The site on this archaeal DUF460 domain-containing protein poses a problem of mixed chemistry. A strand offers both hydrophobic side chains and backbone groups open to hydrogen bonding, with a glycine-rich loop on one side and a helix bearing arginines and a tryptophan on the other. The binder facing it is a helical miniprotein of 64 residues. All structures and binding effects described here are computed, not measured.

Target sequence: MSADLTRAAASVVQRGDGGTIVGIDSGATTAYAALDLDGNLLAMESRKNWGKGDFLRRLERWTPLIVASDTNPPLKFAKKVAATFNARLFAPPRSLTHREKCRITSDYGYGNTHERDALAAALKAYHTTAANKMRQVKRRFGTREAQERVMRGERMASL

Starting binder: MTVLERVRELAEQGNYKEAAYYIYSNTLEAYEEGDPETVRRLQRLANAYNSRGPRAFREELRRI

In silico complex, binder last:
């Protein structure tokens, strides 16, 4: 199982920048935003009545390492997505407010509030958990593979 | 029309924010159309707009 995700992540590195942080907003309209491990936005999509299976297939191409919810407790569907990809589930200490989501996403264009909320979740996850660890790993090891392992929750010492 | 061709069209119109959003919304389609390097350049282009504004976008676009 972990070998399959590791090999999929390596394949995504050839087509993209490796594994991703994926923020999710689910409901009648479902949205995601995918960031690379340096916090750069890679993709942002939404669809009304997006079938769960189709959504999971769409995310497969991004190799999610962290799945982020904008709420605490996290969205039920975000838990399901994280489990499906063996990704780490992120929830903020407290649900993000409308004002916080607007501020976090202020430099970005998005097509609707669901995309905004998904993006806010991803950016919050990046800033809270990934940025300092990724800078430390990048300084010490300099490889994308090491960054991906740390994002999955592996200890820096095991690298 | 390819994702890159549409991006150039939007940029020619001065619609840089719309071009950046179009890239993010069509990244997977761009993978299907071209090689991974073109997609990485499109992603850098959109991020250049968001981080550094329209001039950076135009400069990055010329490199594609």
């Amino acid at each position: 199982m972990s070998a399959d995700l590791t090999r999929a992540a390596a394949s995504v590195v050839q087509r993209g920048d490796g594994g991703t942080i994926v923020g999710i907003d689910s409901g009648a309209t479902t949205a995601y935003a995918a960031l690379d491990l340096d916090g750069n936005l890679l993709a942002m999509e939404s669809r009304k009545n997006w079938g769960k299976g189709d959504f999971l297939r769409r995310l497969e191409r991004w190799t999610p390492l962290i799945v982020a919810s904008d709420t605490n407790p996290p969205l039920k569907f975000a838990k399901k997505v994280a489990a499906t990809f063996n990704a780490r589930l992120f929830a903020p200490p407290r649900s993000l407010t409308h004002r916080e989501k607007c501020r976090i996403t202020s430099d970005y264009g998005y097509g609707n509030t669901h995309e905004r909320d998904a993006l806010a979740a991803a950016l919050k996850a990046y800033h809270t958990t990934a940025a300092n660890k990724m800078r430390q790993v990048k300084r010490r090891f300099g490889t994308r593979e090491a960054q991906e392992r740390v994002m999955r929750g592996e200890r820096m010492a095991s690298l | 029309m390819t994702v890159l061709e549409r991006v150039r069209e939007l940029a020619e119109q001065g619609n840089y924010k719309e071009a950046a959003y179009y890239i993010y919304s069509n990244t997977l389609e761009a993978y299907e159309e071209g090689d991974p390097e073109t997609v990485r350049r499109l992603q850098r282009l959109a991020n250049a707009y968001n981080s550094r504004g329209p001039r950076a976008f135009r400069e990055e676009l010329r490199r594609i």

At the start, the binder's second helix makes most of the contacts. Its K17 and Y21 lie against the target loop around G109, Y24 and T27 meet the target strand from L41 to M44, and L28 rests on target R58, R61 and W62. Binder E29 and E32 form salt bridges with target R58 and R61, respectively. From the third helix, binder N47 touches target N40 and binder N50 touches target Y108. Every mutation is made in the binder, on the running best.

With Y to H at position 31, predicted binding weakens. The tyrosine, on the second helix, lies against target R15 and hydrogen bonds to its backbone, whereas histidine leans on target R61. The shorter ring probably cannot span the distance to that backbone, and the starting design stays the running best.

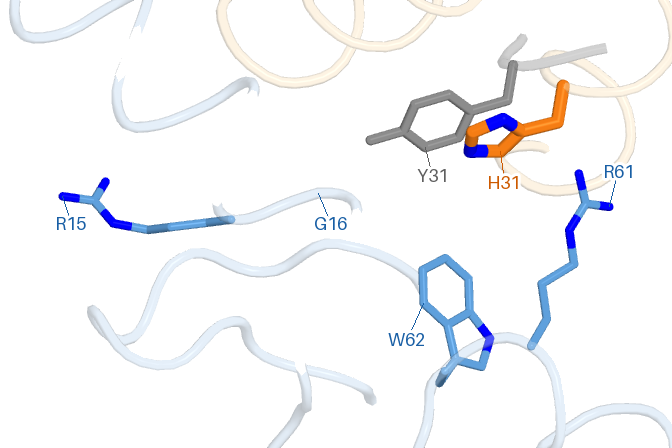
Y to H at position 31, with the old side chain in gray, the new one in orange and target R15, G16, R61 and W62 in blue. Throughout, dashed lines are the polar contacts of just the one model drawn; some don't hold up in repeat predictions, and the text doesn't count them.

For the variant with Y to Q at position 31, the computed result is a loss of binding relative to the running best. Glutamine also gives up target R15 and only grazes R61 and W62. Hydrogen-bonding ability alone seems a poor substitute for the size and reach of tyrosine, which is kept.

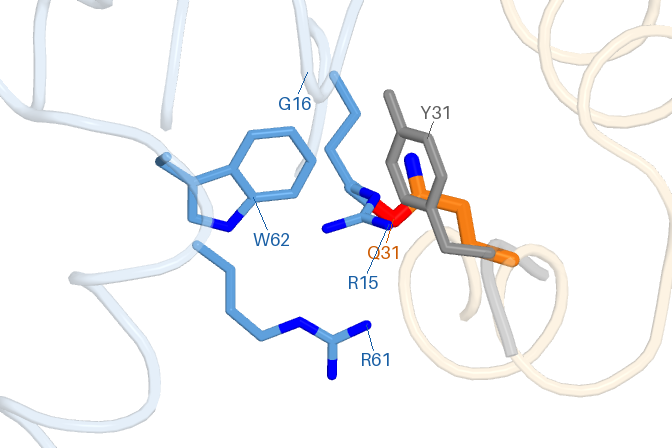
Y to Q at position 31, beside target R15, G16, R61 and W62.

Predicted affinity after Q to Y at position 43 stands below that of the running best. This third-helix glutamine only brushes target L42, while tyrosine contacts V13 and L42 and bonds to the L42 backbone. However, the binder shifts, and its Y24 and T27 lose their hydrogen bonds to the target strand. Those losses appear to outweigh the new contacts, including those of binder K17 with target S106 and Y108, so glutamine stays.

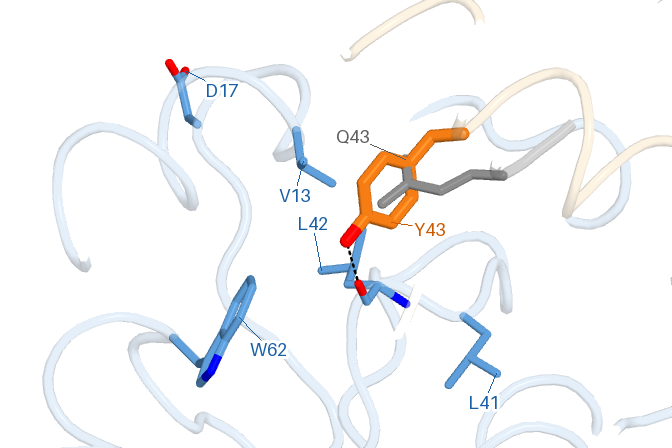
Q to Y at position 43, with target V13, D17, L41, L42 and W62.

With L to F at position 28 in place, modelled binding rises. Phenylalanine keeps the leucine's contacts with target R58, R61 and W62 and extends to E45. A flat aromatic ring plausibly suits a surface made of tryptophan and long arginine side chains. Elsewhere, binder Q43 gains a hydrogen bond to the target L42 backbone, while binder E29 loses both its salt bridge to R58 and its unfavorable closeness to E45. This design becomes the running best.

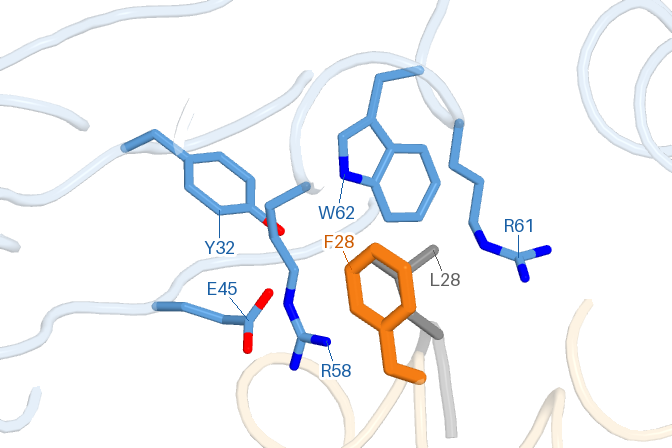
L to F at position 28, among target Y32, E45, R58, R61 and W62.

Against the target, the form with Y to R at position 21 is predicted to perform far worse than the running best. The tyrosine covers target M44, G109, Y110, G111 and E115 and hydrogen bonds to E115. Arginine retains only Y110 and G111 and, despite its charge, forms no salt bridge with the glutamate. The site seems to favor a rigid ring with a well-placed hydroxyl, and Y21 is retained.

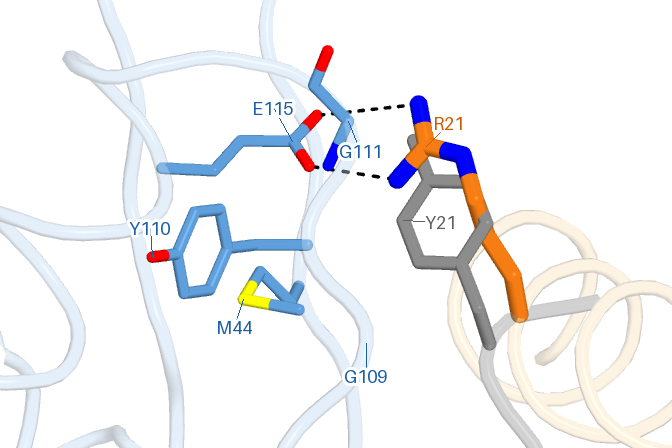
Y to R at position 21, against target M44, G109, Y110, G111 and E115.

With S to G at position 25, T to R at position 27, Y to H at position 31 and N to M at position 47, predicted binding weakens sharply. The binder can no longer be placed reliably, so its new contacts are unknown. The mutations remove the T27 and N47 side chains that bond to the backbone of target L42 and L41, and glycine may loosen the helix. No single cause can be assigned, and none of the four is kept.

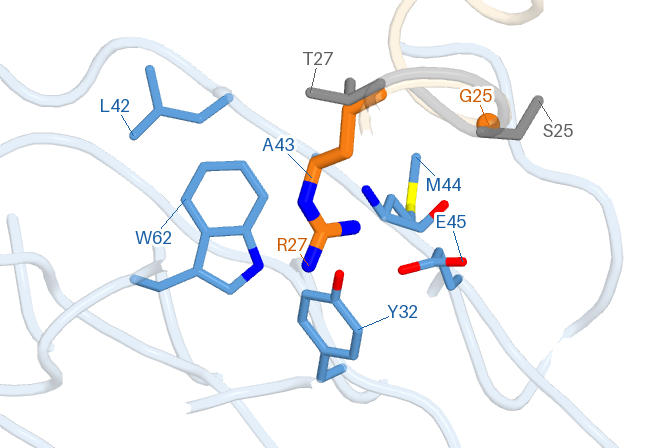
T to R at position 27 and S to G at position 25, overlaid on the earlier pose near target Y32, L42 to E45 and W62.

For the variant with T to L at position 38, the result is a predicted gain in binding over the running best. Neither residue makes a lasting contact with the target, so the interface does not explain it. Leucine favors helices more than threonine does and may steady the third helix. L38 is carried forward.

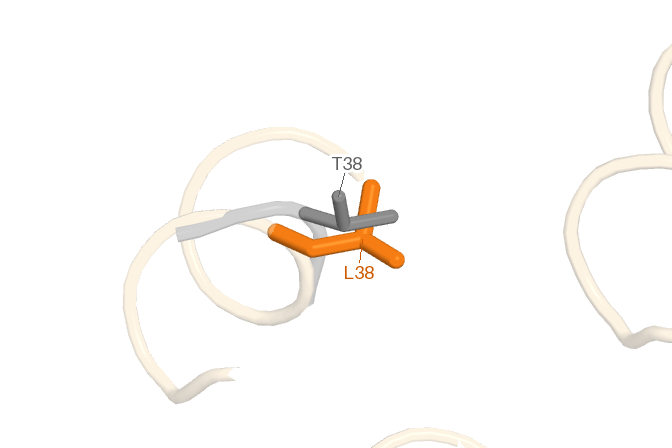
T to L at position 38, with no target residue near enough to show.

Expected affinity after Y to R at position 24 stands far below that of the running best. The tyrosine rests on target L41 and A43 while its backbone hydrogen bonds to that of M44. With arginine, no dependable bound arrangement emerges. A charged group is probably a poor match for this hydrophobic stretch of strand, and the mutation is dropped.

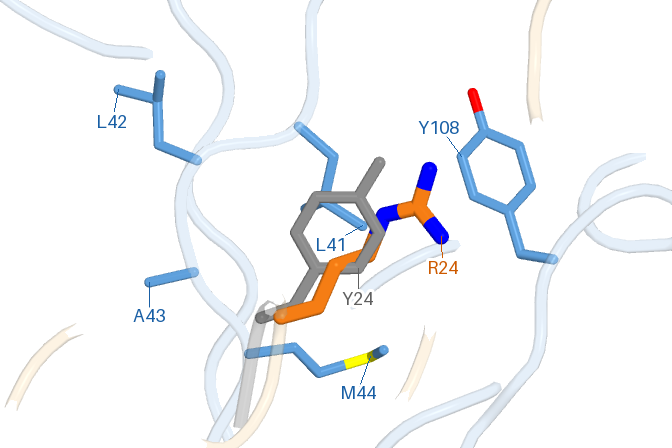
Y to R at position 24, overlaid on the earlier pose beside target L41 to M44 and Y108.

With Y to F at position 21, Y to I at position 24, F to H at position 28 and Q to H at position 43 in place, computed binding falls. Binder F21 still touches target G109 and Y110 but lacks the tyrosine's hydrogen bonds to G111 and E115, and binder K17 leaves the loop. Binder I24 lies along the strand with its backbone bond intact, H28 hydrogen bonds to target E45, and H43 preserves the bond to target L42. The thinner loop contact is a plausible cause, though it is not isolated. The running best is unchanged.

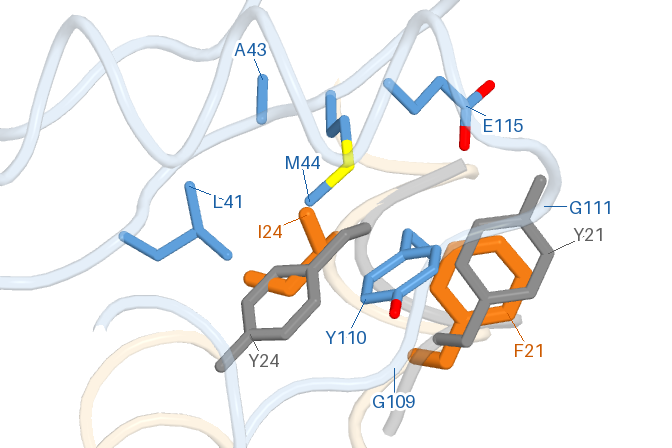
Y to F at position 21 and Y to I at position 24, with target L41, A43, M44, G109 to G111 and E115.

The form with Y to L at position 21 is expected to perform far worse against the target than the running best. Where tyrosine spans the target loop and bonds to G111 and E115, leucine leaves the binder without a credible placement. Hydrophobicity alone is apparently insufficient here, since leucine has neither the flat face nor the hydroxyl. Tyrosine stays.

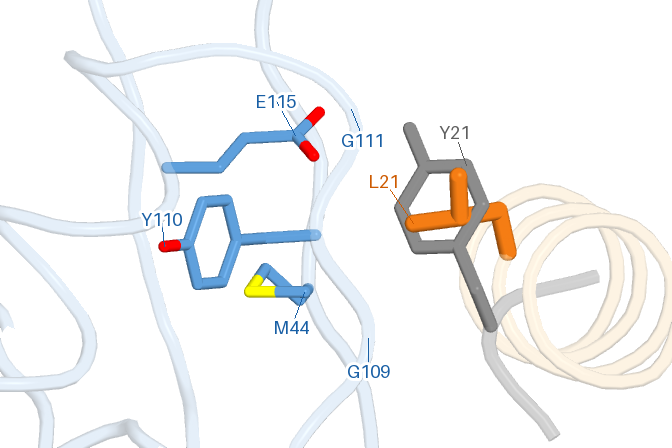
Y to L at position 21, near target M44, G109, Y110, G111 and E115.

With E to L at position 32, predicted binding weakens greatly. In the running best, this second-helix glutamate no longer holds its original salt bridge to target R61, and leucine finds no stable partner either. The only new contact is between binder Y31 and target V13, which does not account for the loss. Negative charge near the target's arginines may help at a distance, and E32 is kept.

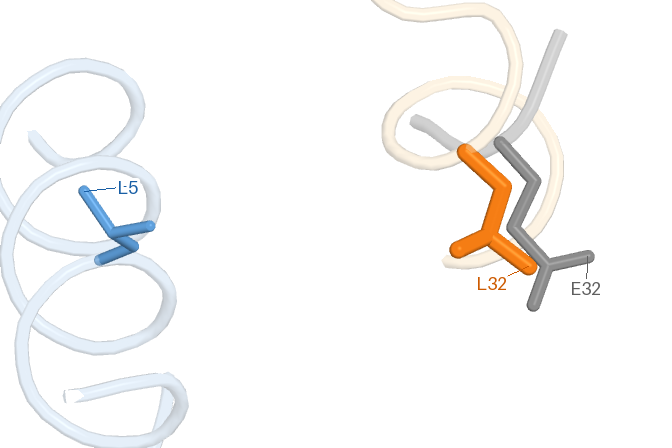
E to L at position 32, shown with target L5.

For the variant with Y to R at position 21, T to Y at position 27, F to S at position 28 and Y to L at position 31, the modelled result is a large loss relative to the running best. No trustworthy complex is obtained. The design replaces side chains that meet the target's loop, strand and helix all at once. Arginine at binder position 21 is already very costly alone, but the share of the others is unknown. All are discarded.

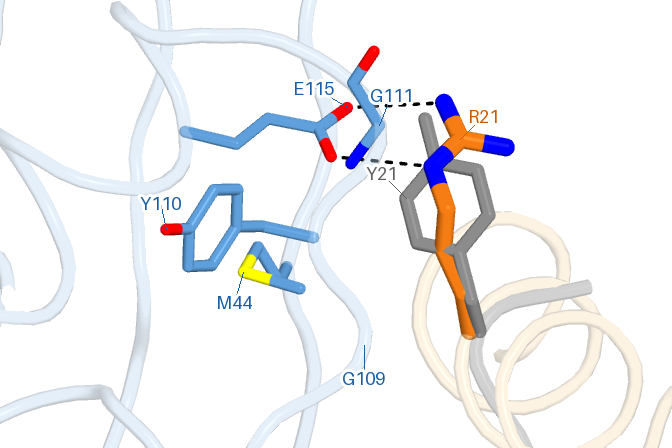
Y to R at position 21 in the combined design, with target M44, G109 to G111 and E115.

Computed affinity after A to R at position 48 stands above that of the running best. This third-helix position has no persistent target contact before or after, so the contacts offer no explanation. An effect on the binder's own stability or surface charge is possible. R48 joins the running best.

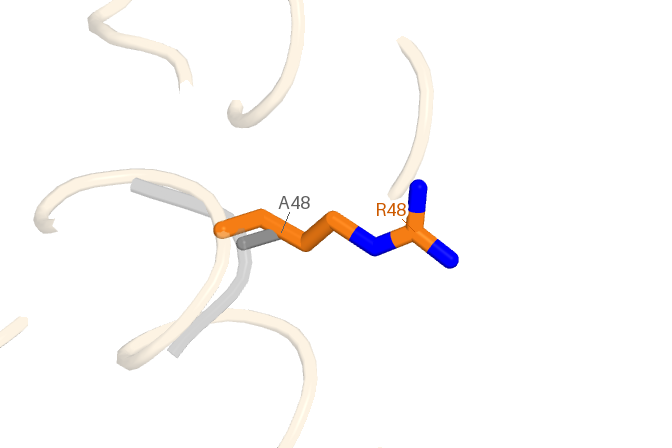
A to R at position 48, with no target residue within drawing range.

With Y to T at position 21, F to L at position 28, Y to M at position 31 and N to D at position 47 in place, predicted binding falls steeply, and the binder's position becomes uncertain. Threonine is probably too short to reach target E115, leucine reverses the earlier gain beside W62, and aspartate cannot donate a hydrogen bond to the L41 backbone as asparagine can. Any of these could contribute, and the design is set aside.

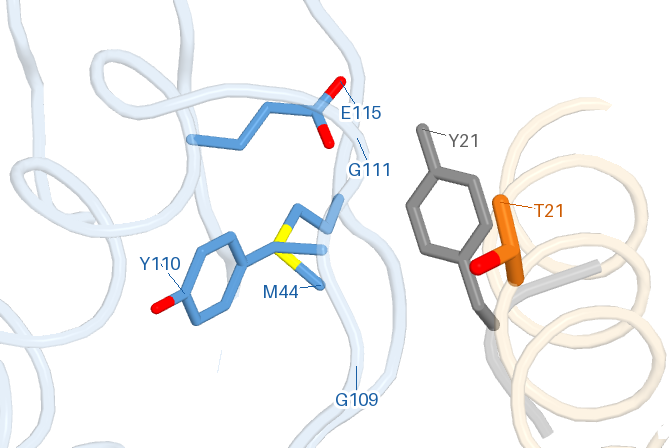
Y to T at position 21, overlaid on the earlier pose by target M44, G109 to G111 and E115.

Against the target, the form with N to D at position 15, N to H at position 26, T to V at position 27 and I to L at position 64 is predicted to perform better than the running best. Of these positions, only 27 touches the target consistently. Valine gives up the threonine's hydrogen bond to the target L42 backbone, keeps W62 and adds A43. A nonpolar side chain of similar shape may suit that spot, but the gain belongs to the set, and all four are carried forward.

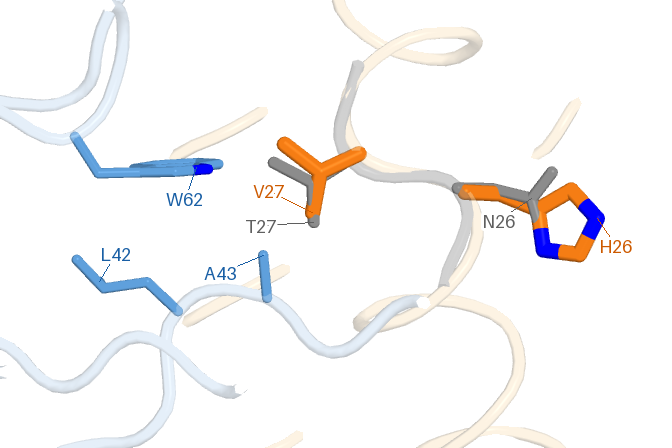
T to V at position 27 and N to H at position 26, with target L42, A43 and W62.

With K to I at position 17, modelled binding weakens. The lysine, early in the second helix, lies against target G109, whereas isoleucine only skims Y108 and G109. A long, flexible side chain may reach this loop more easily than a branched one, and the lost charge could also matter. K17 remains.

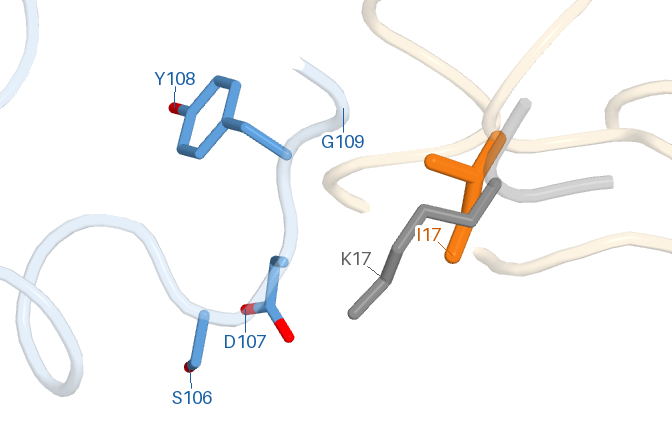
K to I at position 17, beside target S106, D107, Y108 and G109.

For the variant with K to E at position 17, Y to F at position 24, S to A at position 25 and P to D at position 36, the result is a large predicted loss relative to the running best. The complex is too uncertain for new contacts to be read. Acids replace the binder lysine at target G109 and the proline at hydrophobic V13, while positions 24 and 25 lose hydroxyls beside the strand. The effects cannot be separated, and none of these mutations is adopted.

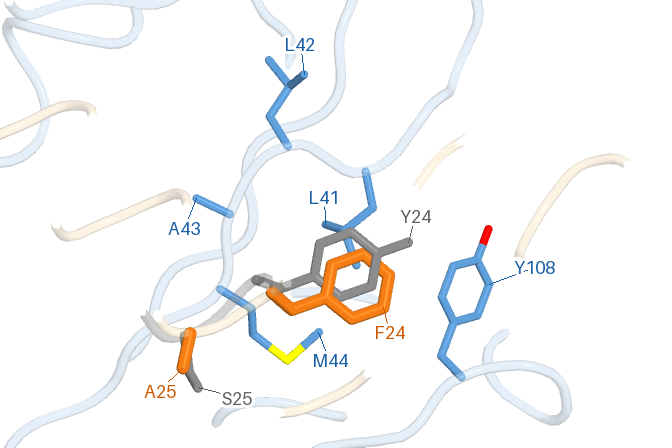
Y to F at position 24 and S to A at position 25, overlaid on the earlier pose with target L41 to M44 and Y108.

The best design overall carries D15, H26, V27, F28, L38, R48 and L64. It is predicted to bind far better than the start, and its interface is modelled with confidence.

Final binder: MTVLERVRELAEQGDYKEAAYYIYSHVFEAYEEGDPELVRRLQRLANRYNSRGPRAFREELRRL

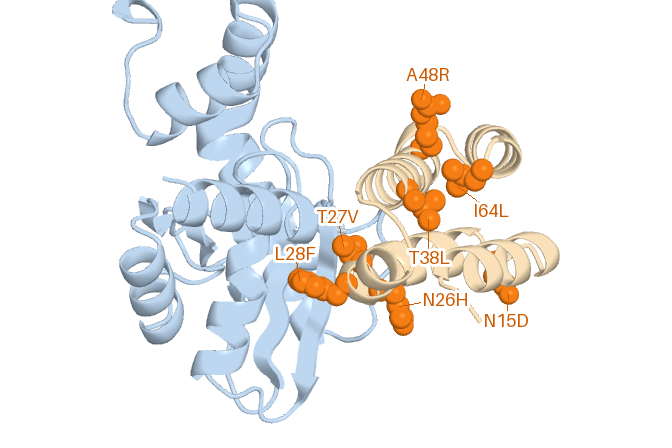
The whole final complex, with the target in pale blue, the binder in pale orange and side chains that differ from the start as orange spheres.

The predictions favor a binder whose second helix carries the interface across the target's loop, strand and helix. Binder position 21 calls for tyrosine, with its ring on target G109 to G111 and its hydroxyl at E115. Position 24 suits an uncharged side chain that covers target L41 and A43 while the backbone bonds to M44, and tyrosine is the best supported choice. Position 28 prefers phenylalanine to leucine against target E45, R58, R61 and W62. Valine fits position 27, although its benefit is not isolated.

Around this core, the predictions favor keeping binder K17, Y31 and E32, along with the amides Q43 and N47 that bond to the target strand's backbone. Binder L38 and R48 help without steady contact, so positions outside the interface deserve attention too. They argue against arginine at 21 or 24, leucine at 21 or 32, and added bulk at 43 that wins local contacts while displacing the binder from the strand.